# Reading a nanobody interface on a Selenomonas protein

The target is a DUF7678 domain-containing protein from Selenomonas, and the sequence used here may be just one domain of it. The binding site spans a helix, a short stretch of strand and neighboring loops.

Target sequence: MYTHGTIQIENETFTYDAKHFDEPSEYGIEGGRISKLGIRKGREVVLNYDRGWVIEPETEGAQLALLAICQKLN

The binder is a nanobody (VHH) of 118 residues.

Starting sequence: EVQLVESGGGLVQPGGSLRLSCTASGMISENPIVGWYRQAPGNQRELAATIIGGGLPFYADSVKGRFTISRDKNTVYLQMNSLKPEDTAVYYCHLTFLITDTDVDKYWGQGTQVTVSS

Folding the sequences together gives this model.
């Protein structure tokens, strides 16, 4: 299943694309249901997970966006 | 209100180790972001390490492989190994969590000095 969305953290807006399943797996974030996740702020990719970390979130805003998306989908 | 109490700073020789701890008291929601920021004289405060939710850690490139963040209940630890003079800074515990979908609550500790000098 694919979900595209927008999330606002304080004054920042992030867009995201997630591939997620009904069941947790070893490939998911923290063994969860999300197997792929891209988070962008504008054109900048601030997070990319693809069955493993490709781009780790380096700002608090990106980490908060990750937390919020995981609460919904993971 | 959440209060953060840091400890573990001090003076150490290059190559040495220190372990910082930060204990949170008060009302804390589930899945906070807890971490350590540091500020050297004349510099901006920068992220060193964070731990999210159930234990997902992220590190600044400058400390990867040398620092390890961990969490035990309401206490977060930063194990700092192979310390270098450039690690000299005031280290601040920082806690952030979502109050609602759009509101964020943030707290800072008072800071603990880490000095790496021969």
């Amino acid at each position: 299943m694919y979900t595209h969305g927008t999330i606002q953290i304080e004054n920042e807006t992030f867009t995201y694309d997630a591939k997620h399943f009904d069941e947790p797996s070893e490939y998911g974030i923290e063994g969860g249901r999300i197997s792929k996740l891209g988070i962008r702020k504008g054109r900048e990719v601030v997070l990319n997970y693809d069955r493993g970390w490709v781009i780790e979130p380096e700002t608090e805003g990106a980490q908060l966006a990750l937390l919020a998306i995981c609460q919904k989908l993971n | 209100e959440v209060q953060l109490v840091e400890s573990g700073g001090g003076l150490v020789q290059p190559g040495g180790s220190l372990r910082l701890s930060c204990t949170a008291s008060g009302m804390i929601s589930e899945n906070p972001i807890v971490g350590w920021y540091r500020q050297a004289p004349g510099n901006q405060r920068e992220l060193a390490a964070t731990i999210i939710g159930g234990g997902l850690p992220f590190y600044a490139d400058s400390v990867k492989g040398r620092f390890t963040i961990s969490r035990d209940k309401n206490t977060v630890y930063l194990q700092m190994n192979s310390l270098k003079p450039e690690d000299t800074a005031v280290y601040y515990c920082h806690l952030t969590f979502l109050i609602t979908d759009t509101d964020v609550d943030k707290y800072w500790g008072q800071g603990t000095q880490v000095t790496v000098s021969s």

Every structure here is a model, so each effect on binding is a prediction, not a measurement. Numbering runs sequentially along each chain, without an antibody scheme. Target residues are labelled as such, and all others belong to the binder. Each round is compared with the parent sequence, the best design up to that point.

## The CDR loops across the site

Q: Round 1 makes I33N in CDR1, with T102N and V104F in CDR3. What happens?

A: Predicted binding is sharply reduced, and no reliable pose emerges. In the parent sequence, I33 rests on the target's helical Q63 and L64, and V104 on target E10 and L64, while T102 only grazes the site. Adding polarity and bulk around that leucine may disrupt the packing.

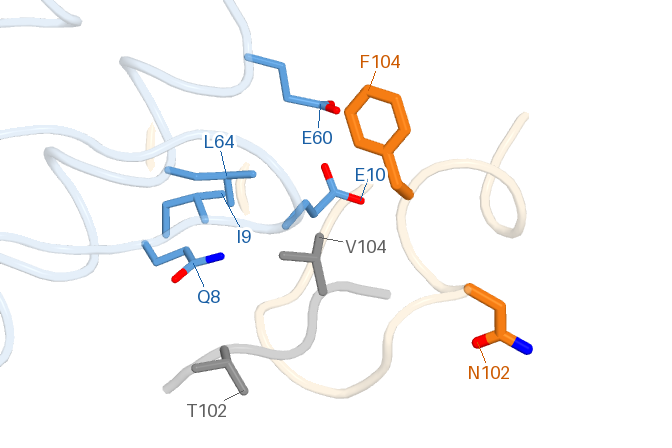
V104F and T102N laid onto the earlier pose near target Q8, E10 and L64, with old side chains gray, new ones orange and target residues blue. The close-ups each come from a single predicted structure, whose polar contacts are dashed; the text follows the consensus of the predictions, so the two can differ.

Q: Round 2 tries L56M in CDR2 and L98M in CDR3. How do the methionines fare?

A: Predicted binding is essentially unchanged, so the parent sequence stays. Position 56 keeps target E30 and trades target W53 for L66. Position 98 keeps target L64 and trades A68 for I9. These look like even exchanges of hydrophobic contact.

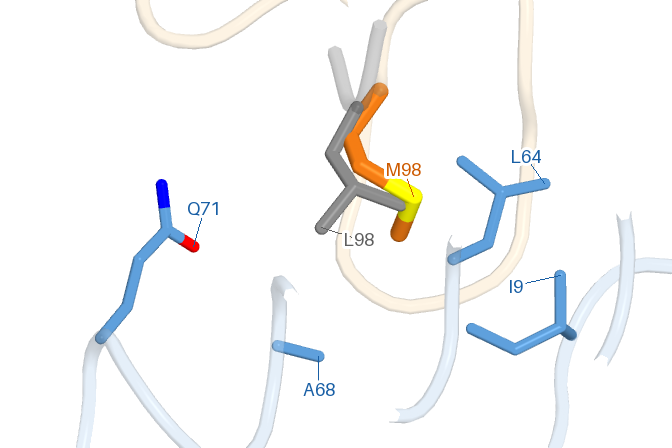
L98M beside target I9, L64 and A68.

Q: What comes of I28L, G55S and D101T in round 3?

A: Predicted binding is improved, and all three carry forward. S55 adds a hydroxyl that hydrogen bonds to target E30, which glycine only brushed. D101 hardly reached target Q8, whereas T101 lies against the target strand's I7 and I9 and hydrogen bonds to the backbone of Q8 and E10. An uncharged side chain plausibly suits those isoleucines better. Position 28 makes no lasting contact.

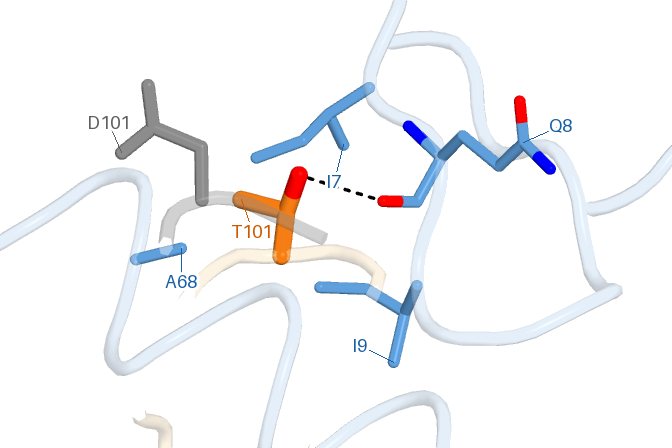
D101T beside target I7, Q8 and I9.

## CDR3 and the target helix

Q: Round 4 combines H94R, T96A and L98D. Where does it land?

A: It scores below the parent sequence. R94 turns a hydrogen bond with target E60 into a salt bridge, but A96 loses both its bond to E60 and its contact with target L64. D98 gives up leucine's packing on target L64, L67 and A68, a nonpolar patch that probably suits a carboxylate poorly.

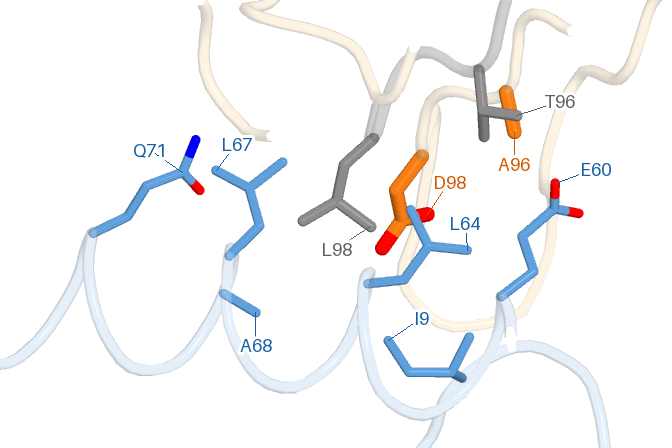
L98D and T96A near target E60, L64, L67 and A68.

Q: How about T96G, T102I and V104S in round 5?

A: The variant scores far below the parent sequence and has no dependable pose. T102 had rested on target Q8, while T96 and V104 both covered target L64. Shrinking those two may leave the leucine exposed, and glycine cannot replace T96's hydrogen bond to target E60.

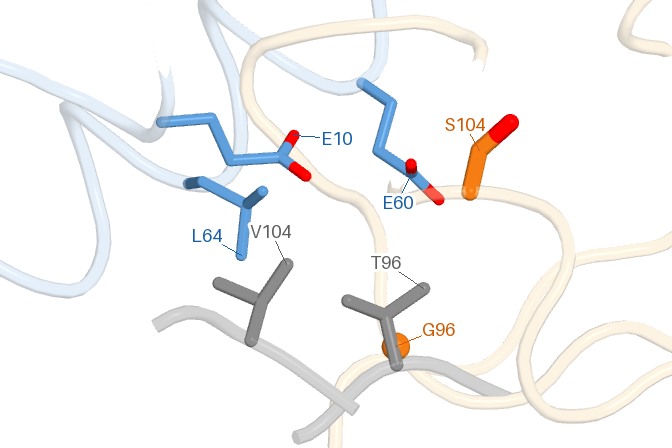
T96G and V104S laid onto the earlier pose near target E10, E60 and L64.

## CDR2 and its neighbors

Q: Round 6 pairs I52N with T102R. What is the effect?

A: Predicted binding drops steeply. I52 leaned on target Q63, but N52 finds no steady partner, and nearby S55 loses its bond to target E30. R102 merely skims target Q8 and E10, forming no salt bridge in return.

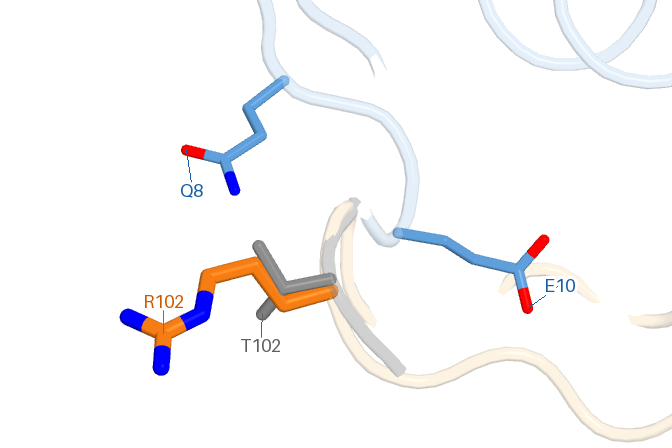
T102R near target Q8 and E10.

Q: What do N31S, I52H, F58W and K106H do in round 7?

A: The result is far inferior by the score, with no trustworthy pose. F58 had nestled among target W53, E56, P57, Q63 and L66, where tryptophan may be too large. Histidines also replace I52, on target Q63, and K106, which formed salt bridges with target E10 and E60. N31 was peripheral, but no single cause can be picked out.

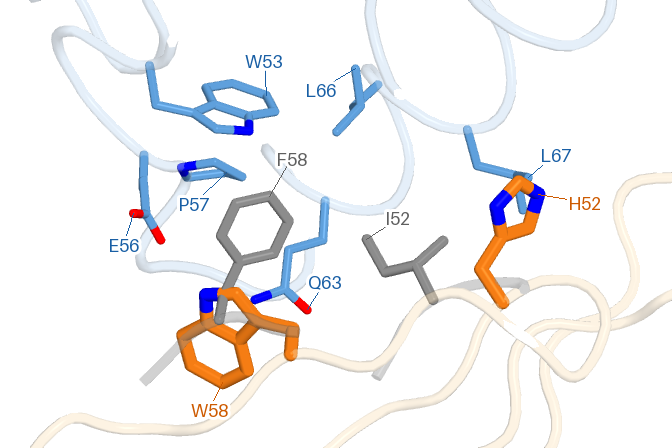
F58W and I52H with target W53, P57, Q63 and L66.

Q: Round 8 brings I33R, I52V and T96I. How does it compare?

A: It scores about level and is not kept. R33 retains target L64, reaches E60 and hydrogen bonds to Q63, while V52 adds target L67. I96 preserves threonine's packing, but both it and H94 lose their bonds to target E60. Gains and losses may cancel.

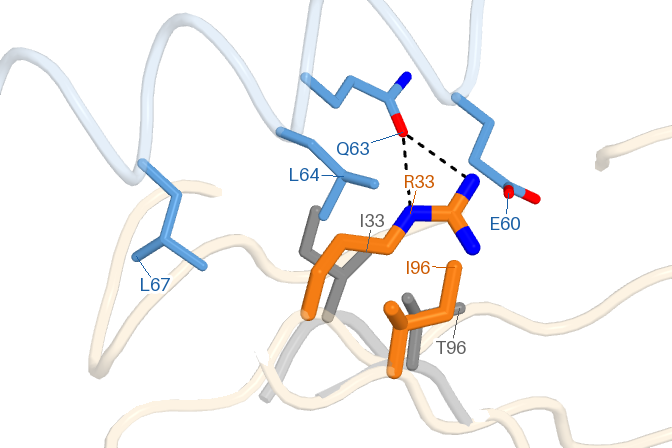
I33R and T96I near target E60, Q63 and L64.

Q: And I52V with L56M, in round 9?

A: This pair scores above the parent sequence and replaces it. V52 still sits on target Q63, and M56 again swaps target W53 for L66 while keeping E30. Both edits appeared earlier in neutral combinations, and the contacts do not clearly explain the gain.

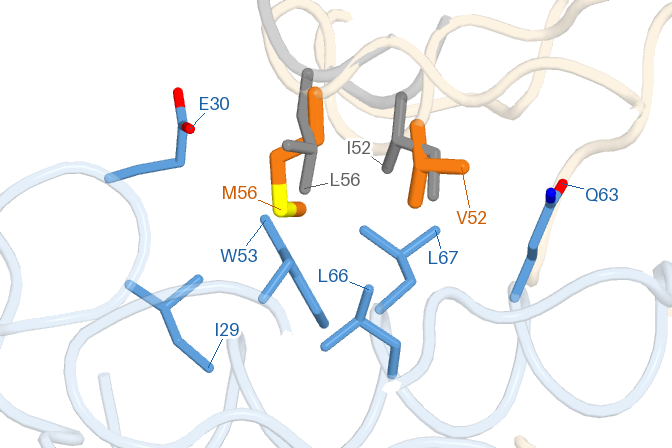
L56M and I52V near target E30, W53, Q63 and L66.

Q: Round 10 makes V52T, S55M and F58Y, all in CDR2. What follows?

A: Predicted binding is greatly reduced. T52 shifts from target Q63 to L67, and M55 cannot keep serine's bond to target E30. Y58 loses target W53, Q63 and L66, lying against E56, P57 and E58 instead. Its added hydroxyl may fit the original hollow poorly.

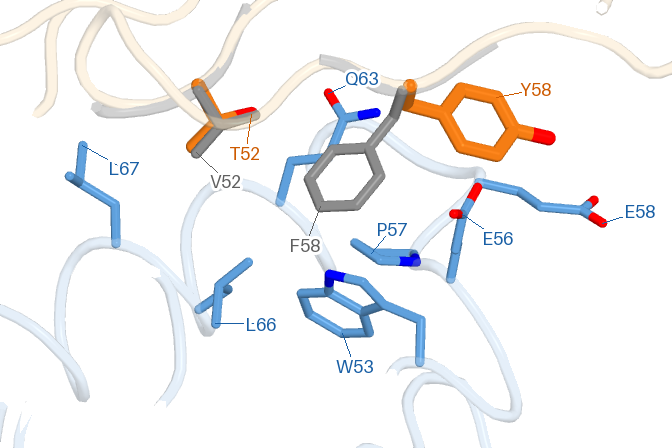
F58Y and V52T near target W53, P57, E58, Q63 and L67.

## CDR1 and the edges of the interface

Q: What do the binder's CDR1 edits E30D, P32I and I33V bring in round 11?

A: Predicted binding is improved, and the trio joins the parent sequence. V33 keeps isoleucine's contacts with target Q63 and L64. D30 and I32 just brush target L67, where their predecessors had no stable contact. Removing proline might let the loop settle differently, but the contacts reveal little.

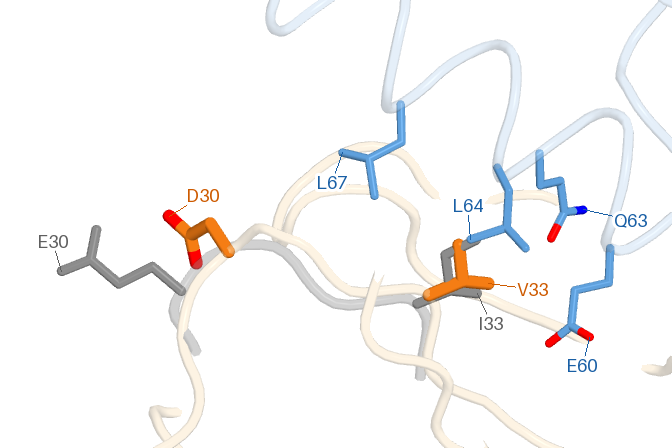
I33V and binder E30D near target Q63, L64 and L67.

Q: Round 12 tests V34I, F97I, D103N and V104L. How does it score?

A: It is superior by the score, and all four are kept. L104 rests on target E10 as valine did, and the other three make no sustained target contact before or after. The benefit could come from loop shape, or from one less negative charge near an acidic site.

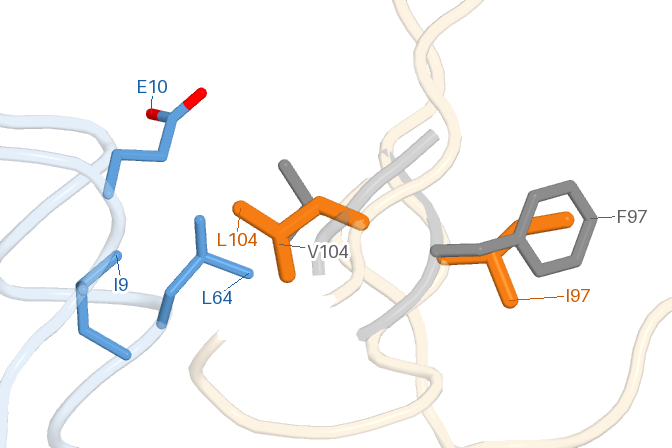
V104L and F97I with target I9, E10 and L64.

Q: What happens with I32L and V52I in round 13?

A: Predicted binding is reduced. Both positions keep their partners: a light touch on target L67 for 32, and target Q63 and L67 for 52. Elsewhere, N31 gains a hydrogen bond to target Q71 and F58 slips off target Q63. A subtle change in fit is possible, but the cause is unclear.

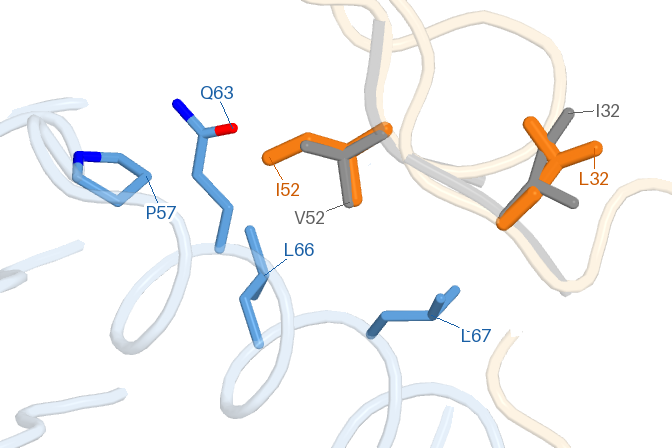
V52I and I32L near target Q63 and L67.

## Around the target's glutamates and helix face

Q: Round 14 combines I32L, F58L and H94R. What is the result?

A: It scores below the parent sequence. L32 remains peripheral, and L58 keeps most of phenylalanine's partners but loses target L66. R94 forms a salt bridge with target E60 while K106 loses its own, so the charge pairing may simply move. S55 also lets go of target E30.

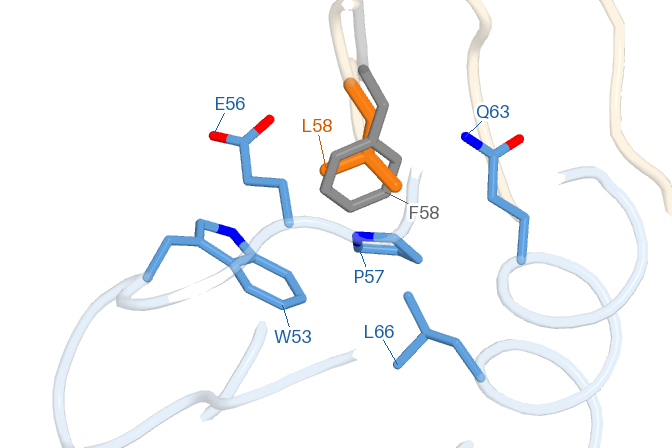
F58L among target W53, P57, Q63 and L66.

Q: How do H94R, L98K and K106H fare in round 15?

A: Predicted binding holds about steady, and the parent sequence stays. R94 pairs with target E60, while H106 exchanges lysine's salt bridges for a hydrogen bond and packing with target E10. K98 still covers target L67 and A68 and bonds to Q71. Its long carbon chain seems able to stand in for leucine.

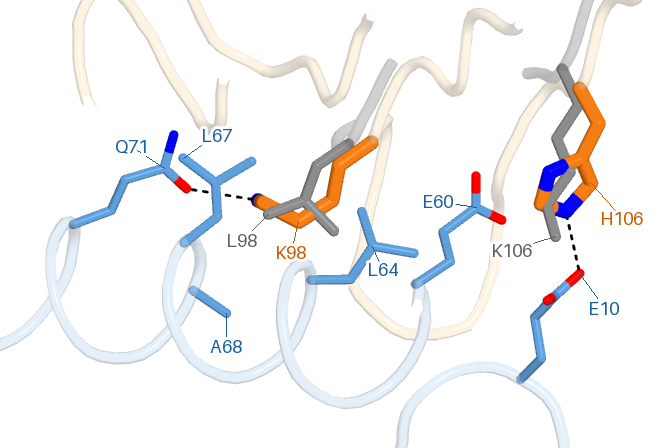
L98K and K106H near target E10, E60, L67, A68 and Q71.

Q: Round 16 tries H94M with L98Y. Where does that leave things?

A: The variant is inferior by the score. Y98 keeps target L67 and A68 and extends to Q71, but M94 only lies against target E60, where histidine made a hydrogen bond. Leaving that carboxylate with less polar support may be the cost.

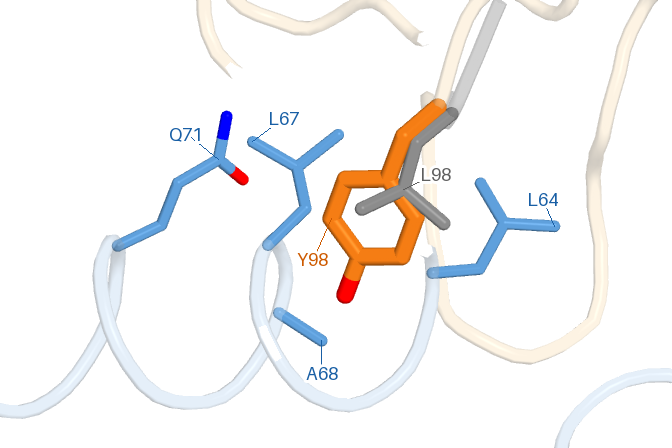
L98Y beside target L67, A68 and Q71.

Q: What about V52I, L98V and T101N in round 17?

A: Predicted binding is reduced. I52 keeps valine's partners, but the shorter V98 loses target A68 and scarcely reaches L64 and L67. N101 holds target I9 and makes a backbone bond to E10, yet loses I7. Thinner hydrophobic packing is a likely contributor.

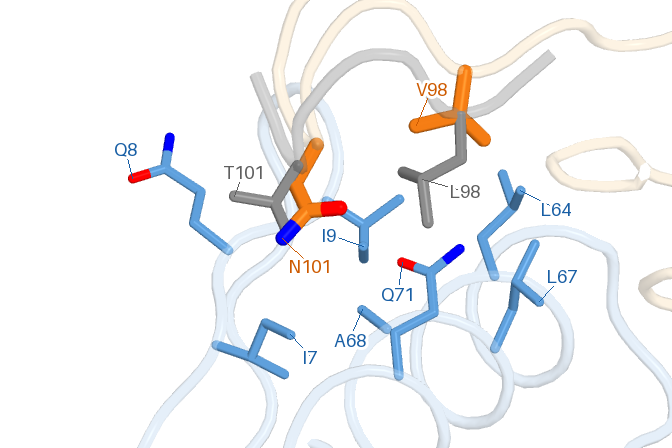
T101N and L98V near target I7, I9, L67 and A68.

## CDR2 and the target loops

Q: Round 18 introduces N31F, F58A and T101E. What do they do?

A: The design scores far below the parent sequence. F31 gains firmer contact with target L67 and Q71, and E101 trades target I9 for a salt bridge with K72. However, A58 loses all of the ring's partners and touches only target E58. The framework's K64 and CDR3's H94 lose their links to target E56 and E60, suggesting a shifted pose.

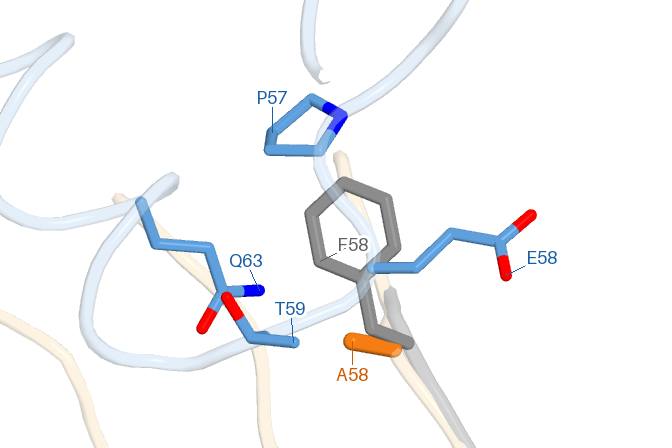
F58A with the old binder laid onto the new pose, near target P57, E58 and Q63.

Q: How does round 19, S55G with F58I, turn out?

A: Predicted binding is reduced. G55 forfeits the hydrogen bond to target E30, and I58 retains only target P57. A branched side chain apparently cannot span the surface that the flat ring covers.

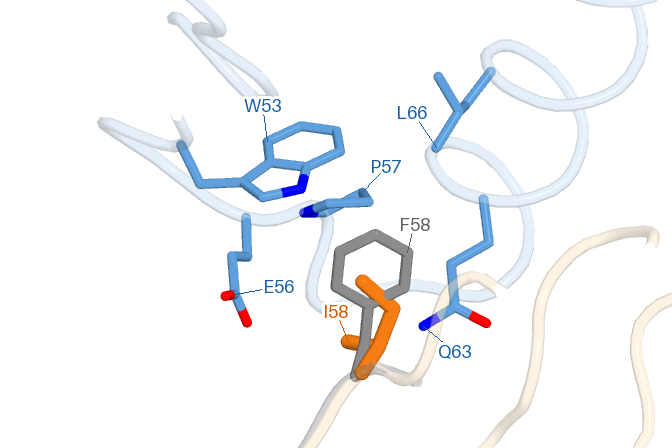
F58I near target W53, P57, Q63 and L66.

## The resulting design

The best design comes from round 12 and carries the edits of rounds 3, 9, 11 and 12. It scores far above the start, with a confidently modelled interface.

Final sequence: EVQLVESGGGLVQPGGSLRLSCTASGMLSDNIVIGWYRQAPGNQRELAATIVGGSMPFYADSVKGRFTISRDKNTVYLQMNSLKPEDTAVYYCHLTILITTTNLDKYWGQGTQVTVSS

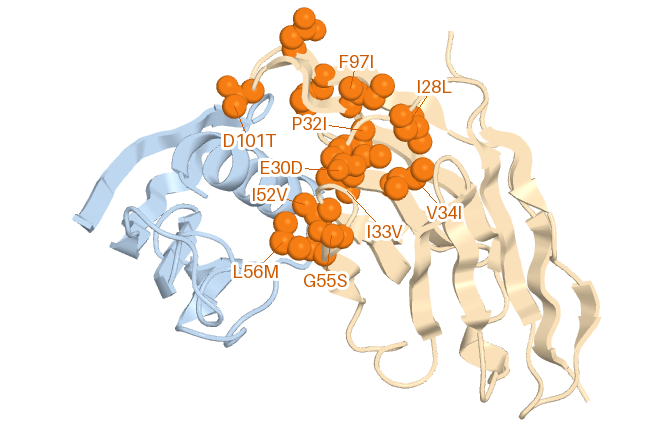
The final complex, with the target pale blue, the binder pale orange and side chains that differ from the start as orange spheres.

## What this target wants

Edits always came in groups, so preferences at single positions are inferences.

The predictions favor phenylalanine at binder position 58, against target W53, E56, P57, Q63 and L66. Every variant replacing it scores lower. They also favor aliphatic cover for the target helix: V33 and V52 around Q63, L64 and L67, with M56 on L66. Position 98 seems to need enough reach for the helix face, which leucine, methionine and lysine provide.

On the target strand, the models favor T101 against I7 and I9, with L104 beside E10. The target's acidic residues call for hydrogen bond donors or positive charges: S55 for target E30, K64 for target E56, H94 and T96 for target E60, and K106 for target E10 and E60. Binder T50 adds a hydrogen bond to target Q63.

The predictions argue against polar residues at 52, acidic ones at 98 or 101, and shrinking 96. They also discourage trading hydrophobic packing for a salt bridge, since no variant that adds one through an edited side chain scores above its parent sequence.